Client: The target is a TonB family C-terminal domain-containing protein from Hymenobacter.

Target sequence: MPQLPGGGGEKAILQAIQQRLVYPPRALQAQVEGRVYVNFIVTATGRVDKIEVVKSLVADCDSAVVQAVKRLPRFTPGREEGKAVWVQYTLPVTFRIED

Starting nanobody, numbered sequentially like the target: QVQLVESGGGLVQAGGSLRLSCAVSGRTSNILGMGWFRQAPGKEREFVATIFVLRGSTLYADSVKGRFTISRDTAKNMVFLQMNSLKIEDTALYYCAVIAEPDDDDDDDDGVERYWGQGTQVTVSS

Predicted complex (target, then binder):
């Protein structure tokens, strides 16, 4: 499986996305909460590609998720029998307002 | 629940074509995408193709790009895989798959629900 620097699975990937997520000011002001479902692949060279929102929340939040995914550091690619392979992810990215 | 029934598999000579169909029934309102996976004997199940519901966009494994086409019929809740220029390496059990939002609203962490059909056998001979 592809790994970010520091390792971990899908939870680590979600955490890295959440850490880079910028809550859009208009969405925050309107107290919009919910999930954006995003799809992307990690290529055999560890690059993120084919980023697409597959379930929308609002346009600003959708864009914020795409930008957060684009800012992920280079992955160590997934391997199968020693060969690098690409891997697809579909993940829920949550917008939640904390106290 | 989502129920998946595949059809269209069979025996075909290399260079030939087949069209796989999958009927999708049950709760369909939370479906994010539909697709196909395959498994050859002694190998892991591998991704073939996906079509996403929101915009109809598609994603293909590199090994099938240009030869296989995924499509859907939204009125009938069907997904299709047109397989052209078949190779011996395409021999596998082909599974229809659906990814969906979980029904459980209190799952905070992650995830999509994944549903699988029973599979339809495709055998490519020389």
């Amino acid at each position: 499986m592809p790994q970010l620097p520091g390792g971990g699975g899908e939870k680590a990937i979600l955490q890295a996305i959440q850490q880079r997520l910028v809550y859009p000011p208009r969405a925050l002001q309107a107290q919009v909460e919910g999930r954006v479902y995003v799809n992307f692949i990690v290529t055999a060279t560890g690059r993120v590609d084919k980023i697409e929102v597959v379930k929308s929340l609002v346009a600003d939040c959708d864009s914020a998720v795409v930008q957060a995914v684009k800012r992920l550091p280079r992955f160590t690619p997934g391997r199968e029998e020693g060969k690098a392979v690409w891997v697809q992810y579909t993940l829920p990215v949550t917008f939640r307002i904390e106290d | 629940q989502v129920q998946l029934v595949e059809s269209g598999g069979g025996l075909v000579q290399a260079g030939g074509s087949l069209r796989l169909s999958c009927a999708v029934s049950g709760r369909t309102s939370n479906i994010l995408g539909m697709g196909w996976f395959r498994q050859a004997p002694g190998k892991e199940r591998e991704f073939v193709a996906t079509i996403f519901v929101l915009r109809g966009s598609t994603l293909y494994a590199d090994s099938v790009k240009g030869r296989f086409t995924i499509s859907r019929d939204t009125a009938k809740n069907m997904v299709f895989l047109q397989m052209n220029s078949l190779k011996i390496e395409d021999t596998a059990l082909y599974y229809c798959a659906v990814i969906a939002e979980p029904d459980d609203d209190d799952d905070d962490d992650d995830g999509v629900e994944r549903y699988w059909g029973q599979g339809t056998q495709v055998t490519v001979s020389s």

Consultant: The structures and binding effects here all come from a model, so experiments might show something different.

Client: The first step is V112->F, in the binder's CDR3. Is it beneficial, detrimental or neutral?

Consultant: Detrimental, by prediction. V112 rests against target Y37, on a strand. Phenylalanine meets target P92 instead, while the backbone of binder G111 gains a hydrogen bond to Y37. The ring may be too bulky for valine's place, so I keep the starting sequence as the parent.

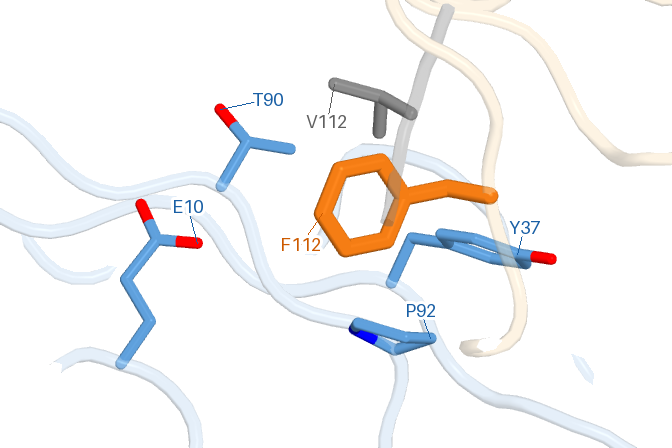
V112->F near target Y37, T90 and P92, with the old side chain gray, the new one orange and target residues blue. These views use one predicted model apiece and draw its polar contacts as dashes; the text follows the consensus of the predictions, so the two can differ.

Client: Does E101->A, also in CDR3, tighten or loosen the complex?

Consultant: It tightens the modelled complex. E101 touches target Y37 and K55, forming a salt bridge with the lysine. Alanine retains only Y37, and binder I99 loses its packing against target T90. Those losses don't explain a gain, though stripping water from a glutamate beside an aromatic ring may cost more than the salt bridge repays. A101 joins the parent sequence.

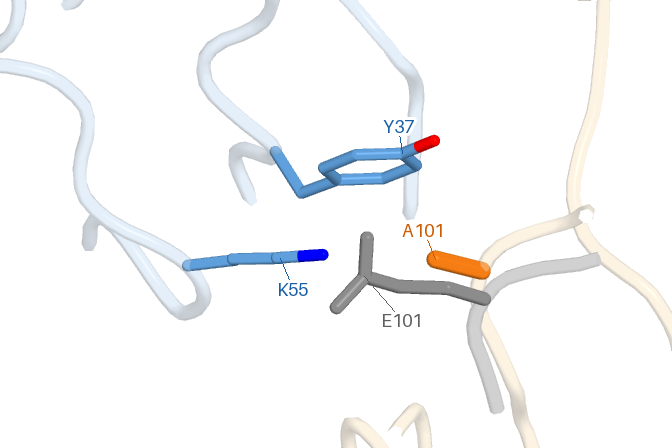
E101->A beside target Y37 and K55.

Client: After D109->W/V112->D in CDR3, how does the binder compare with that parent?

Consultant: It is predicted to bind worse. D109 only grazes target R35 and P92, whereas tryptophan lies against target L14, L91 and P92. But aspartate at 112 gives up Y37 and finds no stable partner, and binder L59 loses target Q88. Trading a nonpolar contact for a charge may outweigh the new packing, although the two mutations can't be separated here.

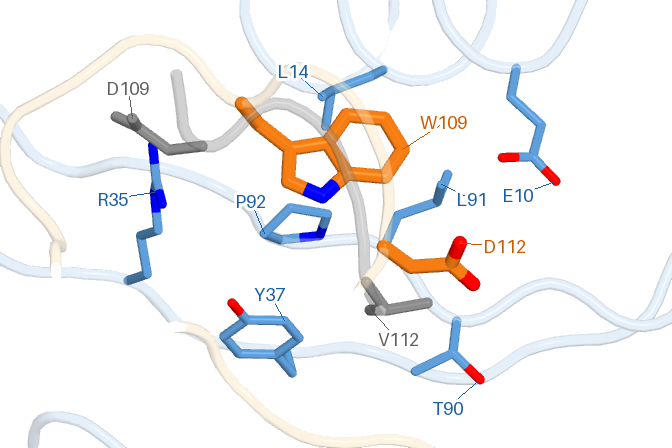
D109->W/V112->D with target L14, R35, Y37, L91 and P92.

Client: Is binding diminished in the F52->Y/V112->F variant?

Consultant: Yes, predicted binding is greatly diminished. In the parent sequence, F52 of CDR2 sits against target N39 and V54, and V112 against Y37. The variant has no reliable placement, so I can't describe its contacts. Tyrosine's hydroxyl may be hard to accommodate, but V112->F is already unfavorable alone in the starting sequence and could contribute.

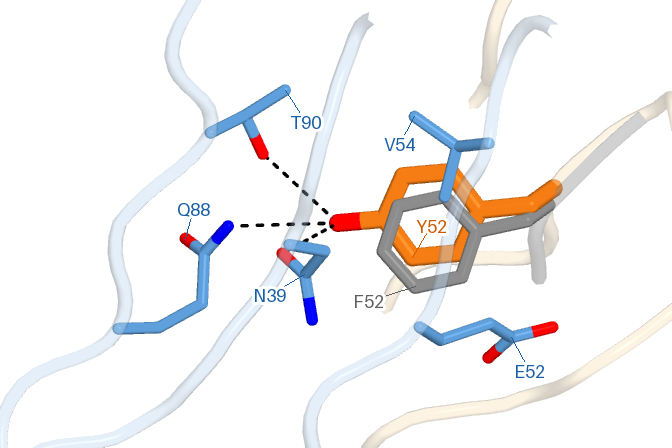
F52->Y with target N39, E52, V54, Q88 and T90.

Client: Which label fits G111->S/V112->T in CDR3: beneficial, detrimental or neutral?

Consultant: Detrimental, in the model. G111 brushes target Y37 and P92, and serine brushes only P92. Threonine holds on to Y37 and adds target T90, while binder D110 gains target L14. These contacts don't account for the decline. Losing glycine's flexibility or making position 112 more polar could each play a part.

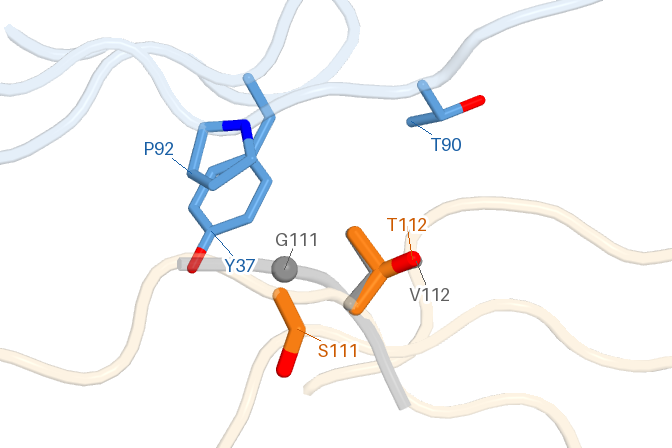
G111->S/V112->T near target Y37, T90 and P92.

Client: Does S57->T/I99->T tighten or loosen the complex?

Consultant: It loosens the computed complex considerably. S57, in CDR2, hydrogen bonds to target E52, and threonine keeps that bond with extra packing. In CDR3, T99 sits against target T90, which I99 hardly reaches in this parent. Binder L32 gains target V54, while binder L59 loses target W86. So large a drop isn't evident from these contacts, and I can't assign it to either mutation.

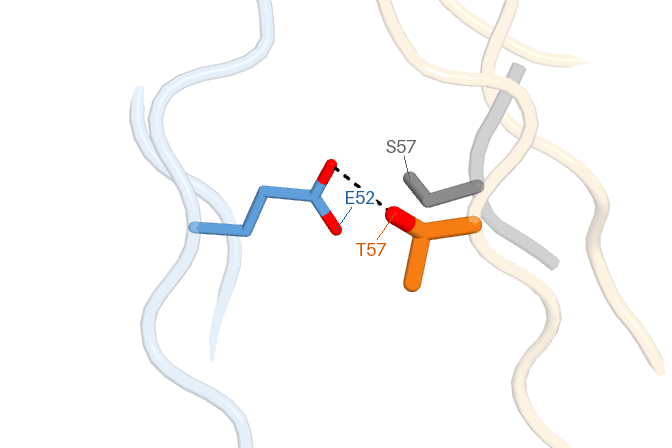
S57->T beside target E52.

Client: How does the binder compare with the parent sequence after D107->E?

Consultant: It is expected to bind comparably. D107, in the acidic stretch of CDR3, has no lasting contact with the target. The longer glutamate just skims target R35 and R96. The charges are complementary, but such a glancing approach probably adds little. The parent keeps D107.

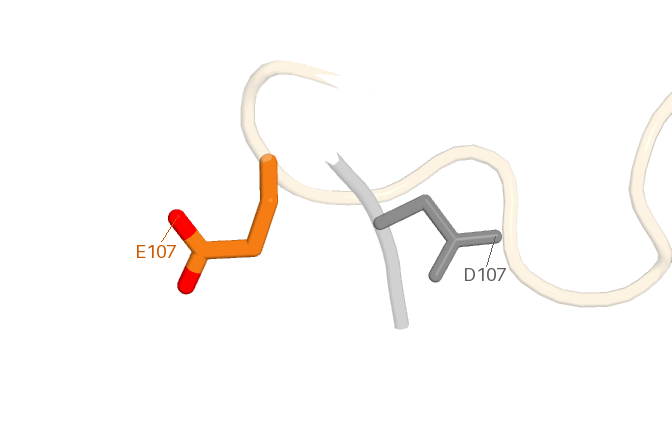
D107->E, with no target residue close enough to be drawn.

Client: Is binding diminished with L59->N, in CDR2?

Consultant: Yes, the model has it diminished. L59 spans target I41, K50, W86 and Q88, and asparagine retains only I41 and K50. Binder framework residue F47 trades target W86 for I41, and binder K43 gains target E80 and E81. A short polar side chain probably covers this partly nonpolar patch poorly.

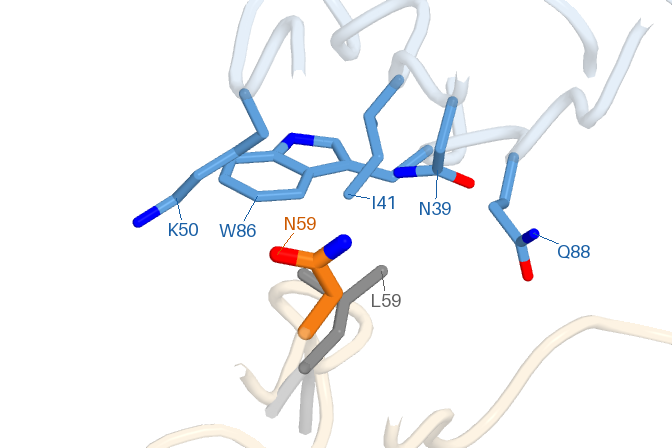
L59->N with target I41, K50, W86 and Q88.

Client: Is V112->T on its own beneficial, detrimental or neutral?

Consultant: The prediction is detrimental. Threonine again keeps valine's contact with target Y37 and adds T90. Binder I99 also settles against T90, and binder E44 reaches target E80. Since threonine is shaped much like valine, I infer that this spot prefers a methyl to a hydroxyl. Together with the phenylalanine and aspartate variants, that points to a compact nonpolar side chain.

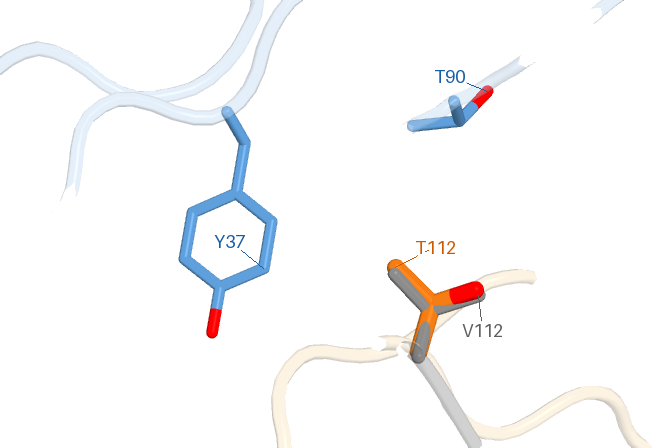
V112->T beside target Y37 and T90.

Client: Does F52->R tighten or loosen the complex?

Consultant: It loosens the predicted complex sharply. Arginine preserves phenylalanine's contacts with target N39 and V54 and adds a salt bridge to target E52. A flexible, charged side chain probably makes a poor substitute for a flat nonpolar ring against these strands, even with a charge partner nearby.

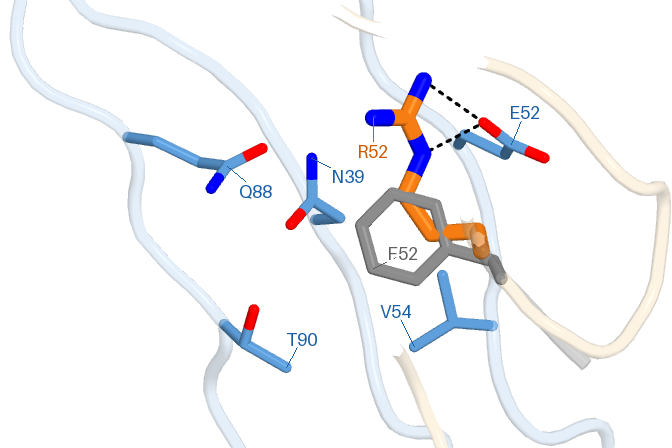
F52->R with target N39, E52 and V54.

Client: With D109->Y, how does the binder compare with the parent sequence?

Consultant: Computed binding is about the same. Aspartate's faint contacts with target R35 and P92 give way to a backbone hydrogen bond with R35. Such a bond needs no particular side chain, which suggests that the ring contributes little here. D109 stays.

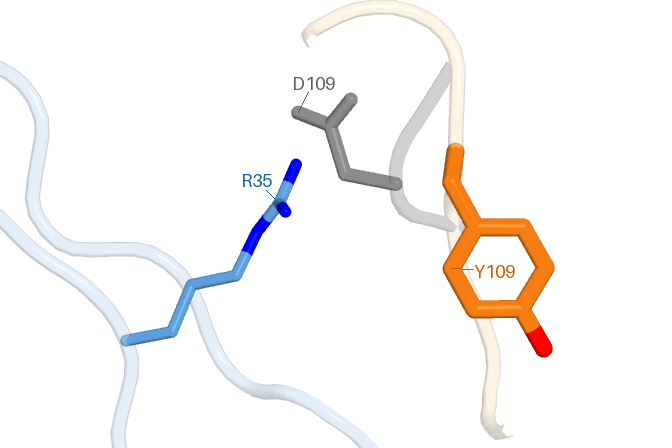
D109->Y beside target R35.

Client: Is binding diminished in the L54->Q variant, in CDR2?

Consultant: Yes, it is predicted to be weaker. Binder L54 makes a nonpolar contact with target V54. Glutamine maintains contact there and adds hydrogen bonds to target S56, including its backbone. Those bonds may merely replace ones to water, while the valine loses a well-matched hydrophobic partner.

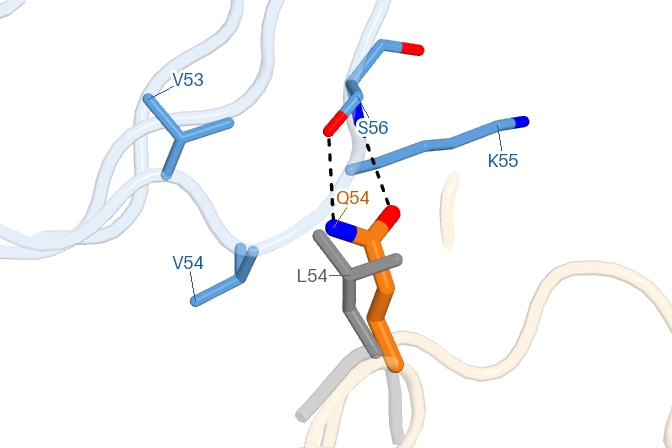
L54->Q with target V53, V54, K55 and S56.

Client: Would you call S57->N/L59->F beneficial, detrimental or neutral?

Consultant: Detrimental, as modelled. Asparagine keeps serine's hydrogen bond to target E52 and also leans against that residue. Phenylalanine touches the same target residues as leucine: I41, K50, W86 and Q88. The contacts leave the result unexplained. Both side chains grow, so crowding is possible at either position.

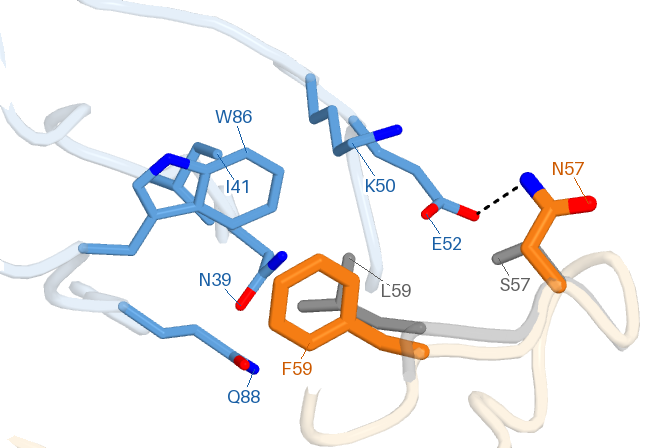
S57->N/L59->F with target I41, K50, E52, W86 and Q88.

Client: Does L54->V tighten or loosen the complex?

Consultant: It loosens the modelled complex a great deal. Leucine sits firmly against target V54, which the shorter valine scarcely reaches. Target W86 loses binder L59 and gains binder A61, and the backbones of binder D107 and D109 gain hydrogen bonds to target R35. Alongside the glutamine result, this suggests that position 54 needs reach as well as nonpolar character.

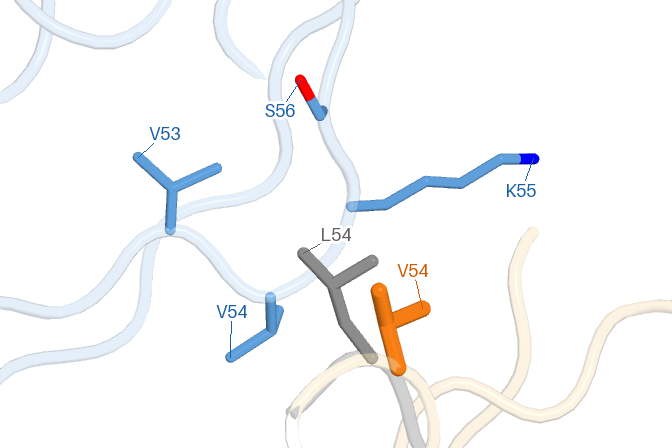
L54->V with target V53, V54, K55 and S56.

Client: How does the binder compare with the parent sequence following L32->Y, in CDR1?

Consultant: It is predicted to bind far worse. L32 lies against target Y37 and K55. With tyrosine, the model finds no trustworthy arrangement for the complex, so the new contacts are unknown. The space may be too confined for a large, rigid ring.

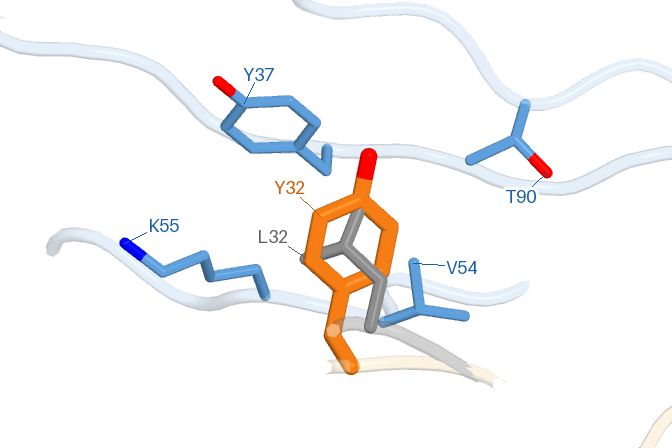
L32->Y with target Y37, V54, K55 and T90.

Client: Is binding diminished with L54->N?

Consultant: Yes, computed binding falls. Like leucine, asparagine touches target V54, and it adds a hydrogen bond to the backbone of target V53. Binder L59 loses target W86. As with glutamine, the added polar bonding apparently fails to make up for leucine's hydrophobic surface.

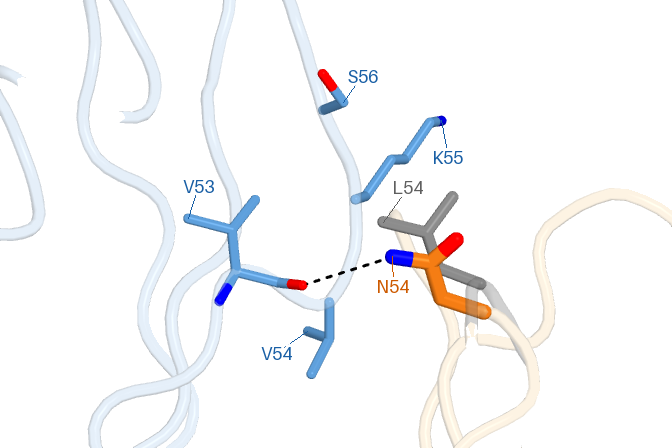
L54->N with target V53, V54, K55 and S56.

Client: Is F52->N beneficial, detrimental or neutral?

Consultant: Strongly detrimental, by prediction. Asparagine leaves phenylalanine's partners, target N39 and V54, and hydrogen bonds to target Q88, including its backbone. The binder shifts position: its F47 loses target W86, its L54 loses target V54, and its L59 loses target K50. I infer that the phenyl ring helps seat the surrounding interface.

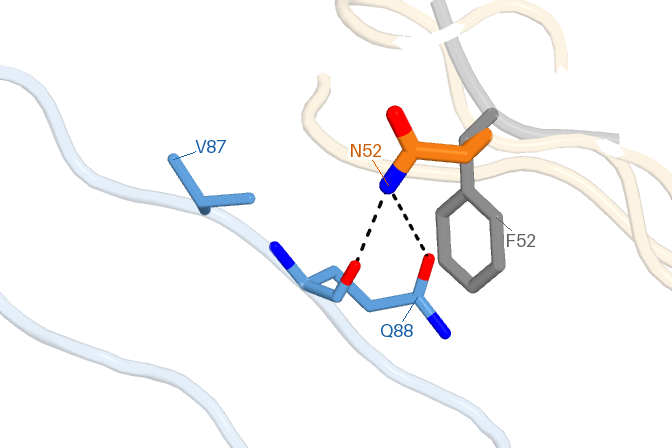
F52->N near target V87 and Q88, with the old binder laid onto the new pose.

Client: Does L32->I/L59->R tighten or loosen the complex?

Consultant: It tightens the predicted complex. Isoleucine keeps leucine's contacts with target Y37 and K55 and adds target V54. At 59, arginine retains target I41, gives up packing against K50, W86 and Q88, and instead lies against target N39, hydrogen bonding to it and to the K50 backbone. Binder D62 gains a hydrogen bond to target W86, and binder A101 gains target K55.

Arginine's long stem may cover I41 while its tip reaches polar partners, and isoleucine may fill its space better. Neither is tested alone, so the credit belongs to the pair, and both carry forward.

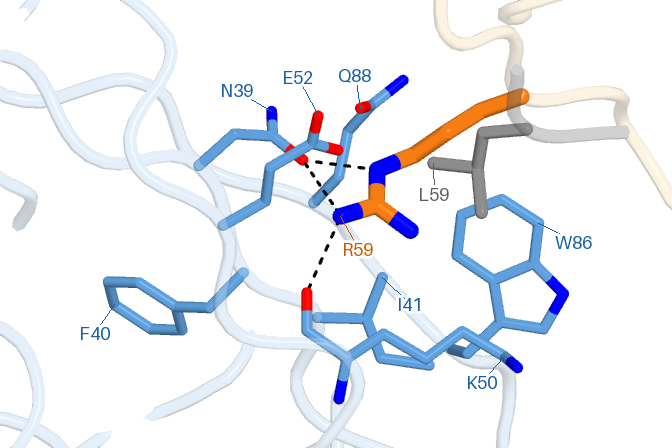
L59->R with target N39, I41, K50, W86 and Q88.

Client: Which design comes out best overall?

Consultant: The one carrying L32->I/L59->R/E101->A. It is predicted to bind better than the starting nanobody, and its interface is modelled with confidence.

Final sequence: QVQLVESGGGLVQAGGSLRLSCAVSGRTSNIIGMGWFRQAPGKEREFVATIFVLRGSTRYADSVKGRFTISRDTAKNMVFLQMNSLKIEDTALYYCAVIAAPDDDDDDDDGVERYWGQGTQVTVSS

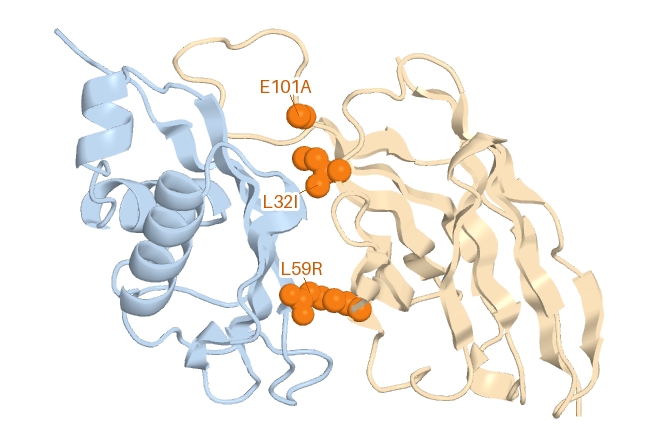
The whole final complex, with the target pale blue, the binder pale orange and the side chains that differ from the start as orange spheres.

Client: What does this target want from a binder?

Consultant: The predictions favor closely fitted nonpolar side chains against its strands. Around target Y37, V54 and K55, that means isoleucine or leucine at binder position 32, a small alanine at 101 and a compact valine at 112. They also favor phenylalanine at 52, against target N39 and V54, and leucine at 54, with enough length to reach that same valine.

Polar contacts complete the modelled interface. Binder S57 bonds to target E52, and R59, favored together with I32, bonds to target N39 and the K50 backbone. Framework F47 and D62 engage target W86, and I99 meets target T90. The acidic CDR3 stretch contacts target R35 through its backbone, and the single mutations at 107 and 109 make little difference.

The predictions argue against large rings at binder positions 32 and 112, polar replacements at 52, 54 and 112, and shortening 54 to valine or 59 to asparagine. Above all, they discourage giving up a well-fitted nonpolar side chain at 52 or 54 just to gain a hydrogen bond or salt bridge.